# Mutating a nanobody against a TlpA family protein disulfide reductase

The target is a TlpA family protein disulfide reductase from Hymenobacteraceae.

Target sequence: MKKRILLLSLLGILIMAYSAQAQQVPVIKYDGLQKLRNQPHDTLYVVNFWATWCRPCVKELPYFEAASQRYKNQPVKVLLVSMDAVEDLDTRVKPFIKKRNMQATVLLLDEVDGNSWIDKIEPKWSGAIPATMVFNNKRGVYEFREAEMTEQELTSLIEKYK

Starting nanobody sequence, numbered sequentially along the chain: EVQLVESGGGLVQPGGSLRLSCAASGRTDAILSNGWFRQAPGKGRELVASIFISSGRTYYPDSVEGRFTISRDNAKRMVYLQMNSLRAEDTAVYYCAALAITEEGGQKRYWGQGTQVTVSS

Modelled complex:
Amino acid sequence: MKKRILLLSLLGILIMAYSAQAQQVPVIKYDGLQKLRNQPHDTLYVVNFWATWCRPCVKELPYFEAASQRYKNQPVKVLLVSMDAVEDLDTRVKPFIKKRNMQATVLLLDEVDGNSWIDKIEPKWSGAIPATMVFNNKRGVYEFREAEMTEQELTSLIEKYK
Amino acid sequence: EVQLVESGGGLVQPGGSLRLSCAASGRTDAILSNGWFRQAPGKGRELVASIFISSGRTYYPDSVEGRFTISRDNAKRMVYLQMNSLRAEDTAVYYCAALAITEEGGQKRYWGQGTQVTVSS
């Protein structure tokens, strides 16, 4: 009787540990990106613009994944905004996320083209990716990096403002 | 990697029409989208038309919708802006833009040098 209760308890723990949900990729328009940019929380938002076809973007993604895990219990939120075409969501973006076991939040920005929204996010942005935007509106923090970053550069940026 | 040269600007009367042209050269097969922007004196640059290459979807702000049309001729590597029913407030320098994939596999927006459009009686 005690061994059967112990086995059921261990199975329950394993089921709870194994029941992590599959990664969702919400599709947003510019208004969704604008709502994100205007979040009032005392949280450092780390927003990375990337695409599956962008080789320098893909090279830096592990650093953003690591940061998402490192800061998961701190007021730091890493968001990966894919600029892939929405037609490629199921065939490229979701398989890419699954293959790499990505845990950070991924959003897909479904705008017709970057010419319609890039200047609204950052007027000095050339439209180049990879690019990273960090902000905390509660504390008046804002910085935009139009560059590929090393893990040390990303960590230093987060530590500066967290 | 992408060069853009605008032409076709000039002086036109209110209610008139004008067609702008943009010649693209370099890595034109890497272009994801084309756009036309304008900048009036003392104002910021604003989008007036764009086209996403893969889908053919277009965008126009309310200020020009129904009057301006963006189009492409892929064989000639040309982008056009047809401007009809022109108004004094359409007076600006007009810029052609292209958002393109770079050789490094990233993305960048390229600009032409601009062409002046003046709507005046």

All structures and binding outcomes here are computed predictions, not laboratory measurements.

## Trial 1: N34F

The model says N34F strengthens the interface with the target. In the binder's CDR1, N34 only grazes target N115, and the phenylalanine does little more, brushing target D113 and N115. Elsewhere, binder R57 stops packing on target V112. These contacts do not explain the gain, though the larger side chain may help settle the binder's own structure. N34F enters the parent sequence.

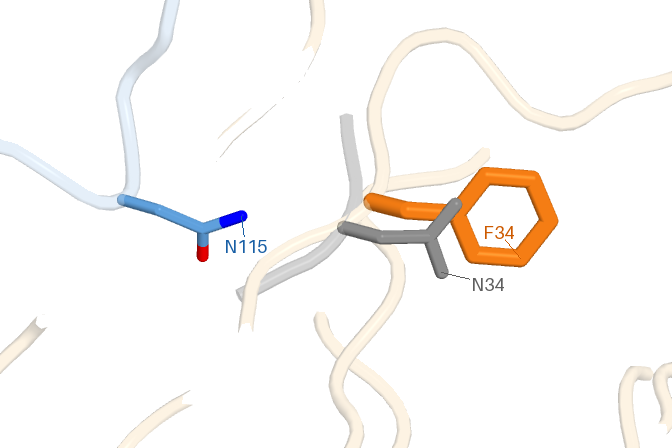
N34F beside target N115, with the old side chain in gray, the new one in orange and the target in blue. Here and below, any dashes link polar atoms that lie close in one sampled model; the discussion ignores those that don't recur across predictions.

## Trial 2: R57T and Q107A

R57T with Q107A is a large predicted loss for binding. In the parent sequence, R57 in CDR2 forms a salt bridge with target E87. Q107 in CDR3 lies against target W53 and I129, hydrogen bonds to the backbone of target G127, and pairs backbone to backbone with I129. The shorter replacements probably cannot reach as far, but the variant has no reliable pose and neither mutation can be blamed alone. Both are dropped.

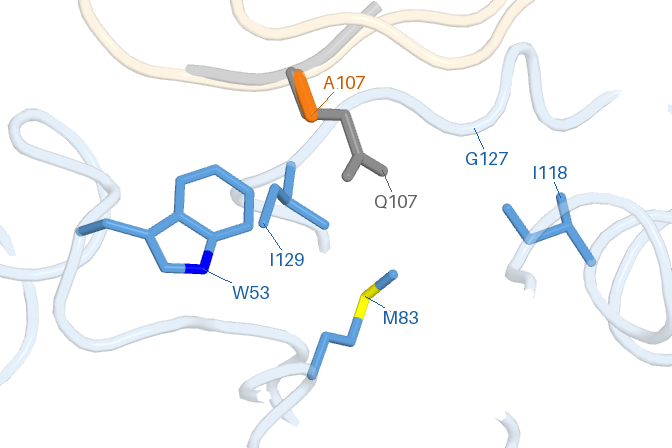
Q107A among target W53, M83, I118, G127 and I129.

## Trial 3: Q107M

With Q107M on the binder, predicted binding is down against the parent sequence. Methionine keeps the packing on target W53 and I129 and the backbone pairing with I129, and it also reaches target M83. It cannot, however, make the glutamine's hydrogen bond to target G127. In this background, the extra hydrophobic contact apparently fails to repay that loss, and the mutation is set aside.

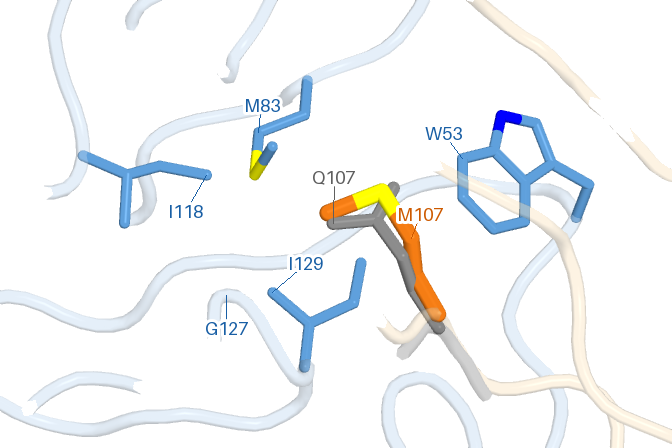
Q107M with target W53, M83, I118, G127 and I129.

## Trial 4: I101L

If I101L is tested, it is predicted to come out far behind the parent sequence. Either side chain at this CDR3 position rests on target W53, so the differences lie elsewhere. Binder Q107 loses its backbone pairing with target I129, binder Y59 comes off target S116, and binder R109 gains a backbone bond to target S126. Moving the side chain's branch point plausibly changes how the whole loop sits. I101 stays.

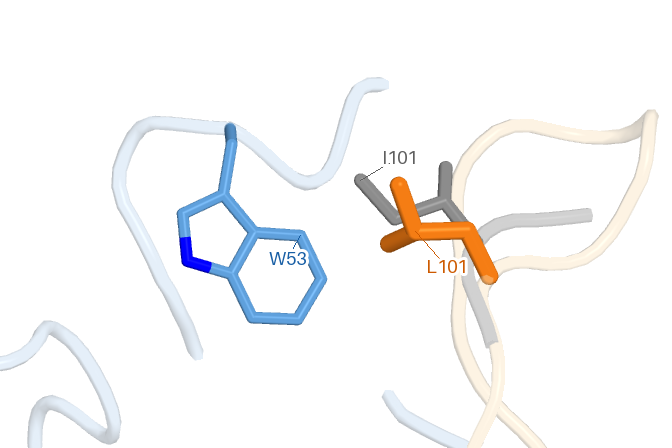
I101L next to target W53.

## Trial 5: I51M and G105L

Introducing I51M and G105L is expected to lower binding sharply. I51 in CDR2 makes only glancing contact with target D113, while G105 in CDR3 forms a main-chain hydrogen bond with target R55. Leucine may restrict a loop shape that glycine allows, or methionine may disturb CDR2. The model cannot place the variant with confidence, so both readings remain open, and neither mutation is kept.

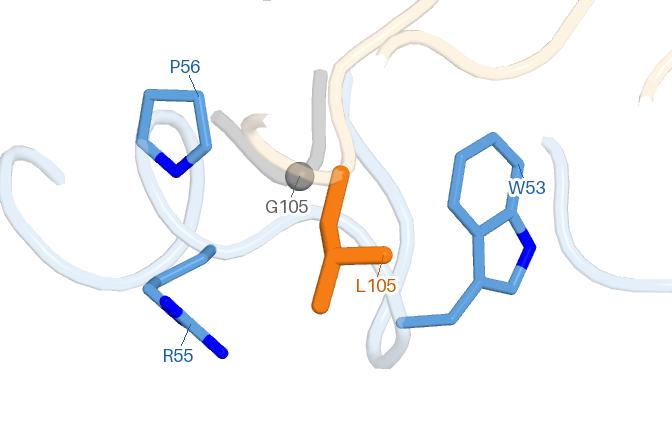
G105L near target W53, R55 and P56.

## Trial 6: Q107P and R109S

Following Q107P and R109S, predicted affinity falls far below that of the parent sequence. Both sites are in CDR3, where Q107 pairs with the backbone of target I129, and R109 hydrogen bonds to target N115 and forms a salt bridge with target D119. Proline has no backbone NH to donate, and serine lacks arginine's reach and charge. Either could be responsible, but there is no dependable complex to inspect. The pair is discarded.

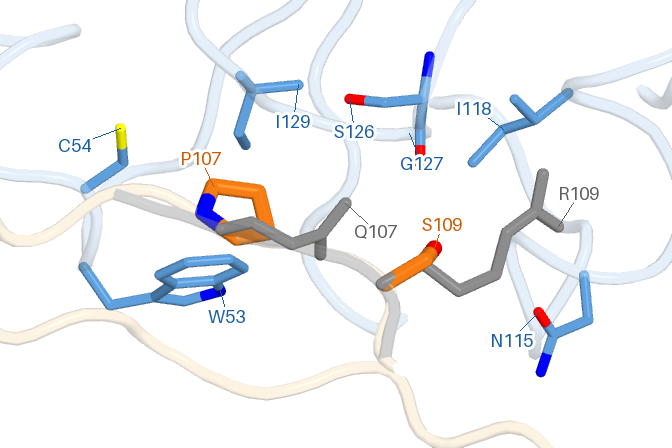
Q107P and R109S laid onto the parent's pose, with target W53, N115, S126, G127 and I129 among the residues drawn.

## Trial 7: G106E and R109T

The model says G106E with R109T greatly weakens the interface. G106 in CDR3 skims target W53, C54, P56 and I129, where a charged side chain may be hard to accommodate. Threonine at binder position 109 cannot replace the salt bridge to target D119. With no trustworthy pose, these remain inferences from the parent's structure, and the parent sequence stands.

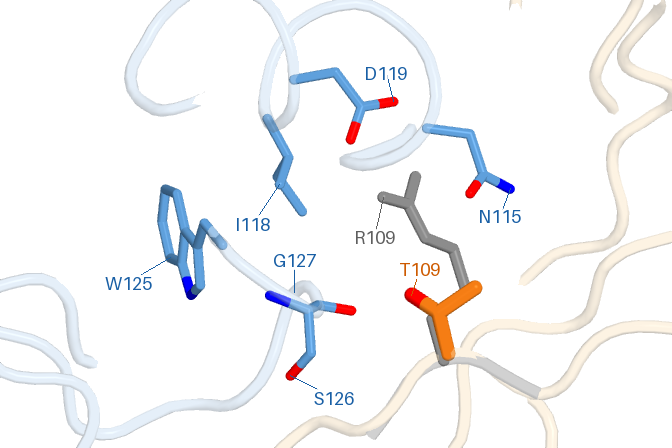
R109T superimposed on the parent's pose, with target N115, I118, D119, W125, S126 and G127.

## Trial 8: R57M

R57M is a large loss for computed binding. Methionine preserves much of the length of this CDR2 side chain but removes the charge that pairs with target E87, and the model no longer settles on a binding mode. This part of the target is acidic, so positive charge nearby may matter more than any particular salt bridge. R57 is retained.

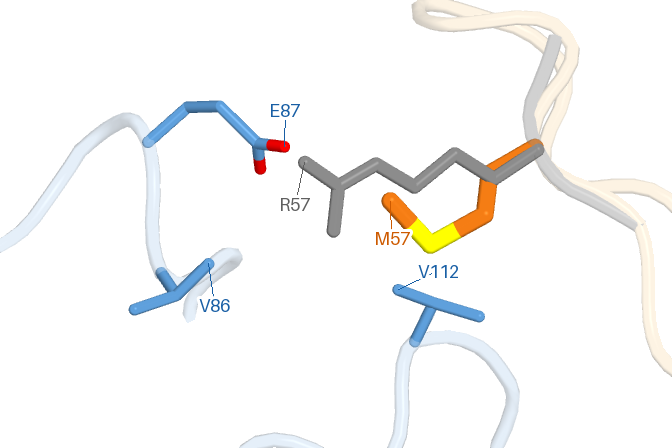
R57M laid onto the parent's pose, beside target V86, E87 and V112.

## Trial 9: E103D

With E103D on the binder, modelled binding is down relative to the parent sequence. This CDR3 residue uses its backbone to hydrogen bond to target R55, and aspartate keeps both that bond and the negative charge. The contacts do not show why the shorter side chain does worse. E103 remains.

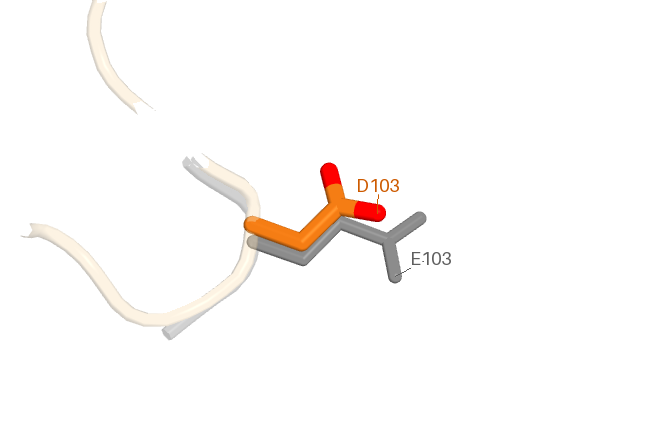
E103D, with no target residue close enough to be drawn.

## Trial 10: F52R and Q107M

If F52R and Q107M are tested together, they are predicted to finish far ahead of the parent sequence. In CDR2, arginine preserves the phenylalanine's packing on target A85 and V112 and adds hydrogen bonds to the backbone of target E111 and V112. Its aliphatic stem and polar tip seem well suited to a small hydrophobic patch edged by carbonyls. Binder M107 again gives up the bond to target G127 and reaches target M83, while binder R57 loses its salt bridge to target E87.

Q107M alone is a predicted loss on this same parent, so adding F52R makes the difference. Whether methionine helps once R52 is present is untested. Both mutations are carried forward.

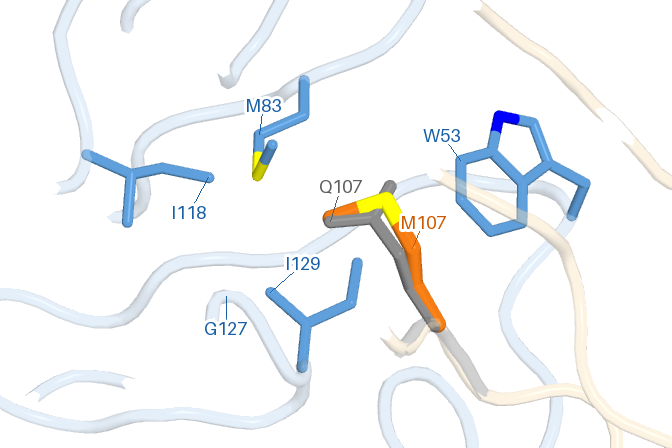
Q107M surrounded by target W53, M83, I118, G127 and I129.

## Trial 11: L99P and G105Y

Introducing L99P and G105Y is predicted to lower binding substantially. L99 in CDR3 covers target G114, N115 and I118, whereas proline reaches only N115. Binder Y105 keeps the main-chain bond to target R55 and packs against it, but binder E103 and E104 lose their backbone bonds to that arginine. Binder Y59 also leaves target S116.

New packing, of binder M107 on target G127 and binder R109 on target I118, evidently does not compensate. The pattern suggests a shifted CDR3, which either mutation could cause, and both are dropped.

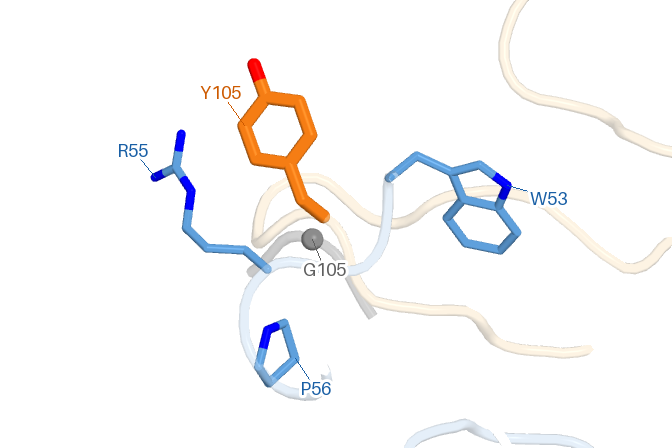
G105Y alongside target W53, R55 and P56.

## Trial 12: S33R and M107F

After S33R and M107F, computed affinity decreases steeply from that of the parent sequence. S33 in CDR1 packs against target D113 and hydrogen bonds to it, and binder M107 fits against target W53, M83 and I129. Arginine near an aspartate and phenylalanine on a hydrophobic patch both sound reasonable, but either may be too bulky here. No convincing pose emerges to settle the question, and the parent sequence is unchanged.

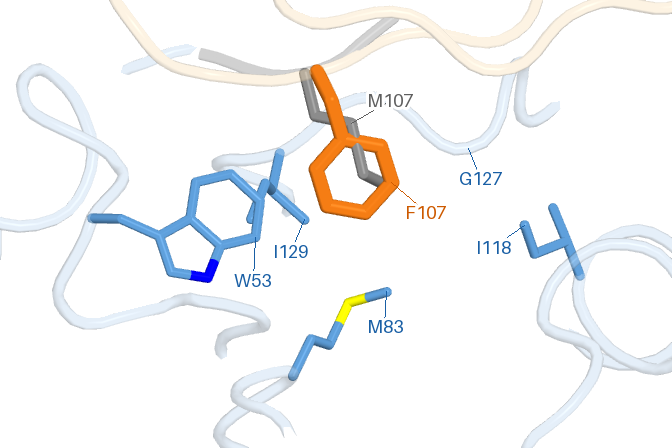
M107F among target W53, M83, I118, G127 and I129.

## Trial 13: G35P and R52D

The model says G35P with R52D severely weakens the interface. Aspartate at binder position 52 cannot donate the arginine's hydrogen bonds to the backbone of target E111 and V112, and it brings negative charge to an acidic loop. G35 in CDR1 hardly meets target N115, but proline there could strain the nanobody's fold. The variant's placement is too uncertain to separate these effects, and neither mutation is kept.

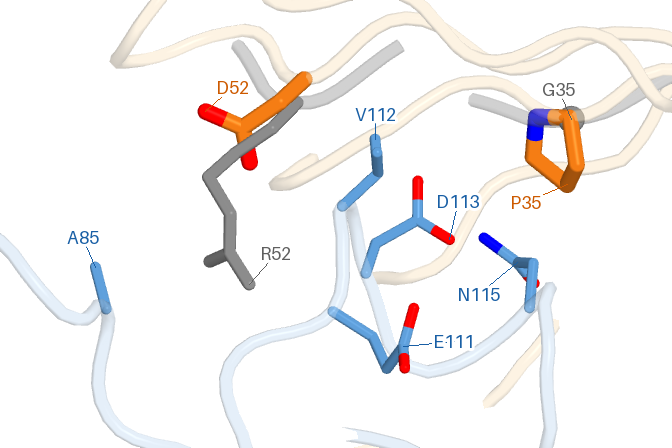
R52D and G35P with target A85, E111, V112, D113 and N115.

## Trial 14: A97N and M107I

A97N with M107I is a heavy predicted loss for binding. A97, at the base of CDR3, is only just in contact with target N115, and asparagine adds polar bulk there. At binder position 107, β-branched isoleucine may fit against target W53, M83 and I129 less easily than flexible methionine. The model offers no reliable complex in which to check either idea, so the parent sequence stands.

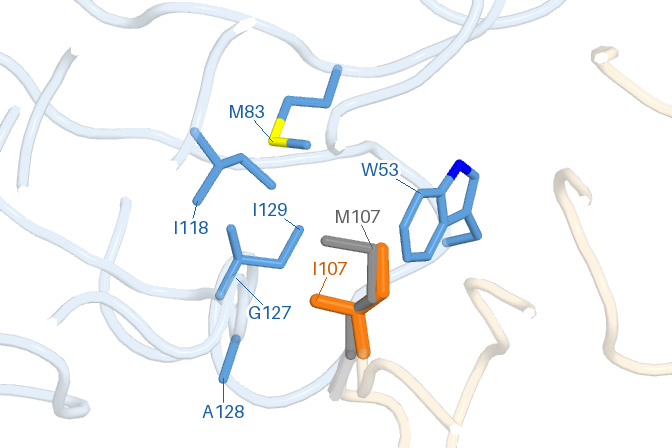
M107I with target W53, M83, I118, G127, A128 and I129.

## Trial 15: S33G and K108Q

With S33G and K108Q on the binder, predicted binding is up against the parent sequence. Glycine in CDR1 gives up the serine's hydrogen bond and packing with target D113, leaving only light contact with D113 and N115. In CDR3, residue 108 just brushes target A128 before and after.

The new contacts appear elsewhere: binder R57 packs on target V112, and binder R109 hydrogen bonds to the backbone of target S126. The binder may be seating a little differently, though neither mutation can take the credit alone. Both join the parent sequence.

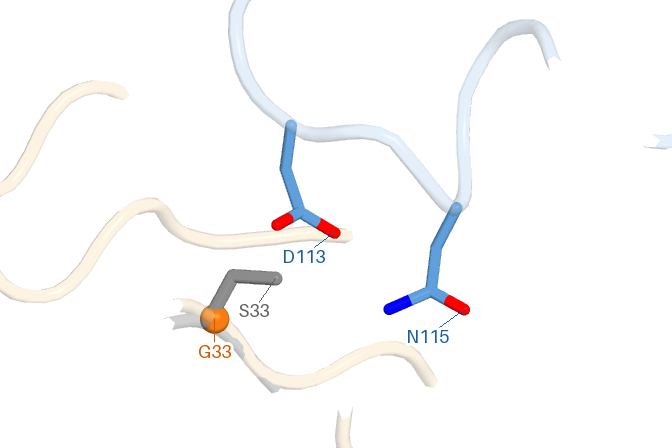
S33G beside target D113 and N115.

## Trial 16: E104L and R109L

If E104L and R109L are tested, they are expected to fall far behind the parent sequence. In CDR3, E104 bonds to target R55 through its backbone, which leucine could in principle also do. Leucine cannot reproduce the polar contacts of binder R109 with target N115, D119 and S126. That is the more obvious chemical cost, but the mutations come together and give no credible pose. Both are discarded.

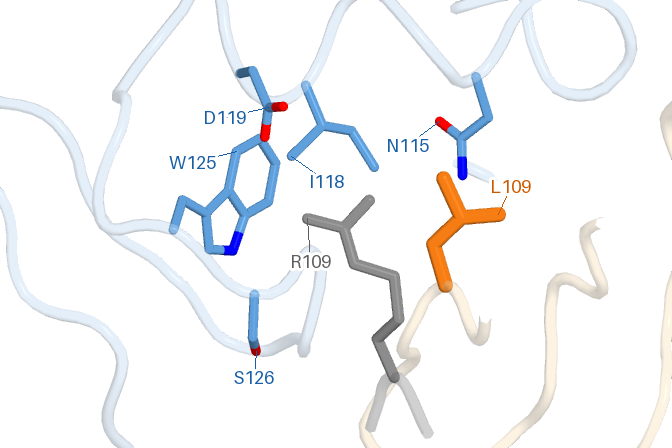
R109L among target N115, I118, D119, W125 and S126.

## Trial 17: Y59F

Introducing Y59F is predicted to leave binding about where it is. Either ring at this CDR2 position packs against target V112 and S116, which suggests that the hydroxyl contributes little. With no clear gain, the parent sequence keeps Y59.

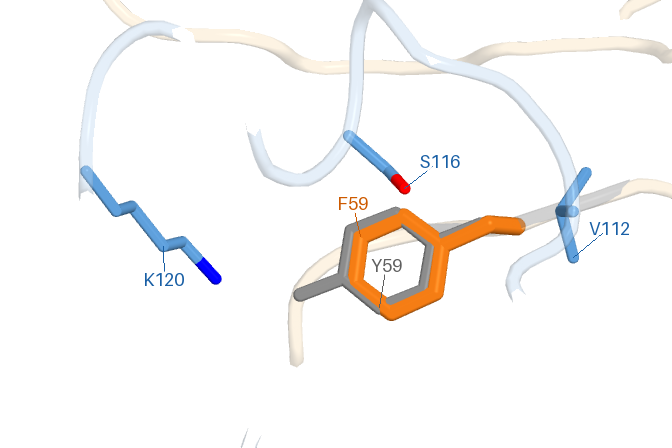
Y59F near target V112, S116 and K120.

## The final design and what the target favors

The best design comes from trial 15 and carries S33G, N34F, F52R, Q107M and K108Q. Its predicted binding is far better than that of the starting nanobody, and its interface is modelled with confidence.

Final sequence: EVQLVESGGGLVQPGGSLRLSCAASGRTDAILGFGWFRQAPGKGRELVASIRISSGRTYYPDSVEGRFTISRDNAKRMVYLQMNSLRAEDTAVYYCAALAITEEGGMQRYWGQGTQVTVSS

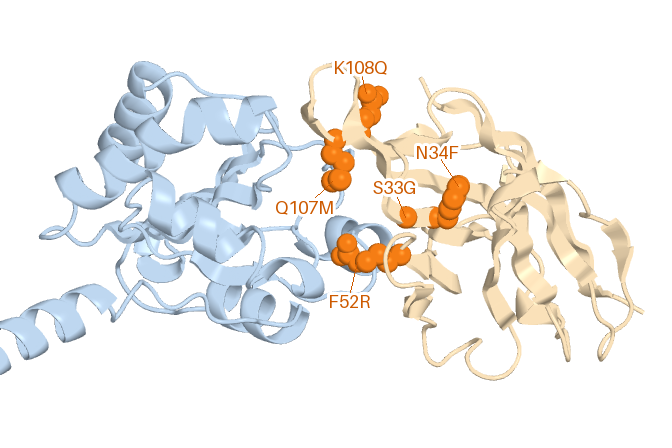
The final complex, with the target in pale blue, the binder in pale orange and side chains that differ from the start as orange spheres.

The predictions favor arginines facing the target's acidic surface. Binder R52 packs on target A85 and V112 while bonding to the backbone of E111 and V112. Binder R57 ends up paired with target D110, despite the like charge of target K29 nearby, and methionine is a poor substitute. Binder R109 links target N115, D119 and S126. Every variant lacking it fares far worse, although each also carries another mutation.

The favored hydrophobic contacts appear sensitive to shape. Target W53 is met by binder L32, I101 and M107. Position 101 prefers isoleucine to leucine, and the better designs have a long, flexible glutamine or methionine at 107. Binder L99, with framework F37 and L47, covers the target helix around N115, while either tyrosine or phenylalanine serves at binder position 59.

Finally, the predictions favor preserving the CDR3 backbone, which bonds to target R55 through binder residues 103 to 105 and to target I129 through residue 107. Glutamate is preferred to aspartate at 103. On the less certain evidence of paired mutations, the things to avoid in the binder are new prolines, bulk at 33, 105 or 106, and negative charge at 52.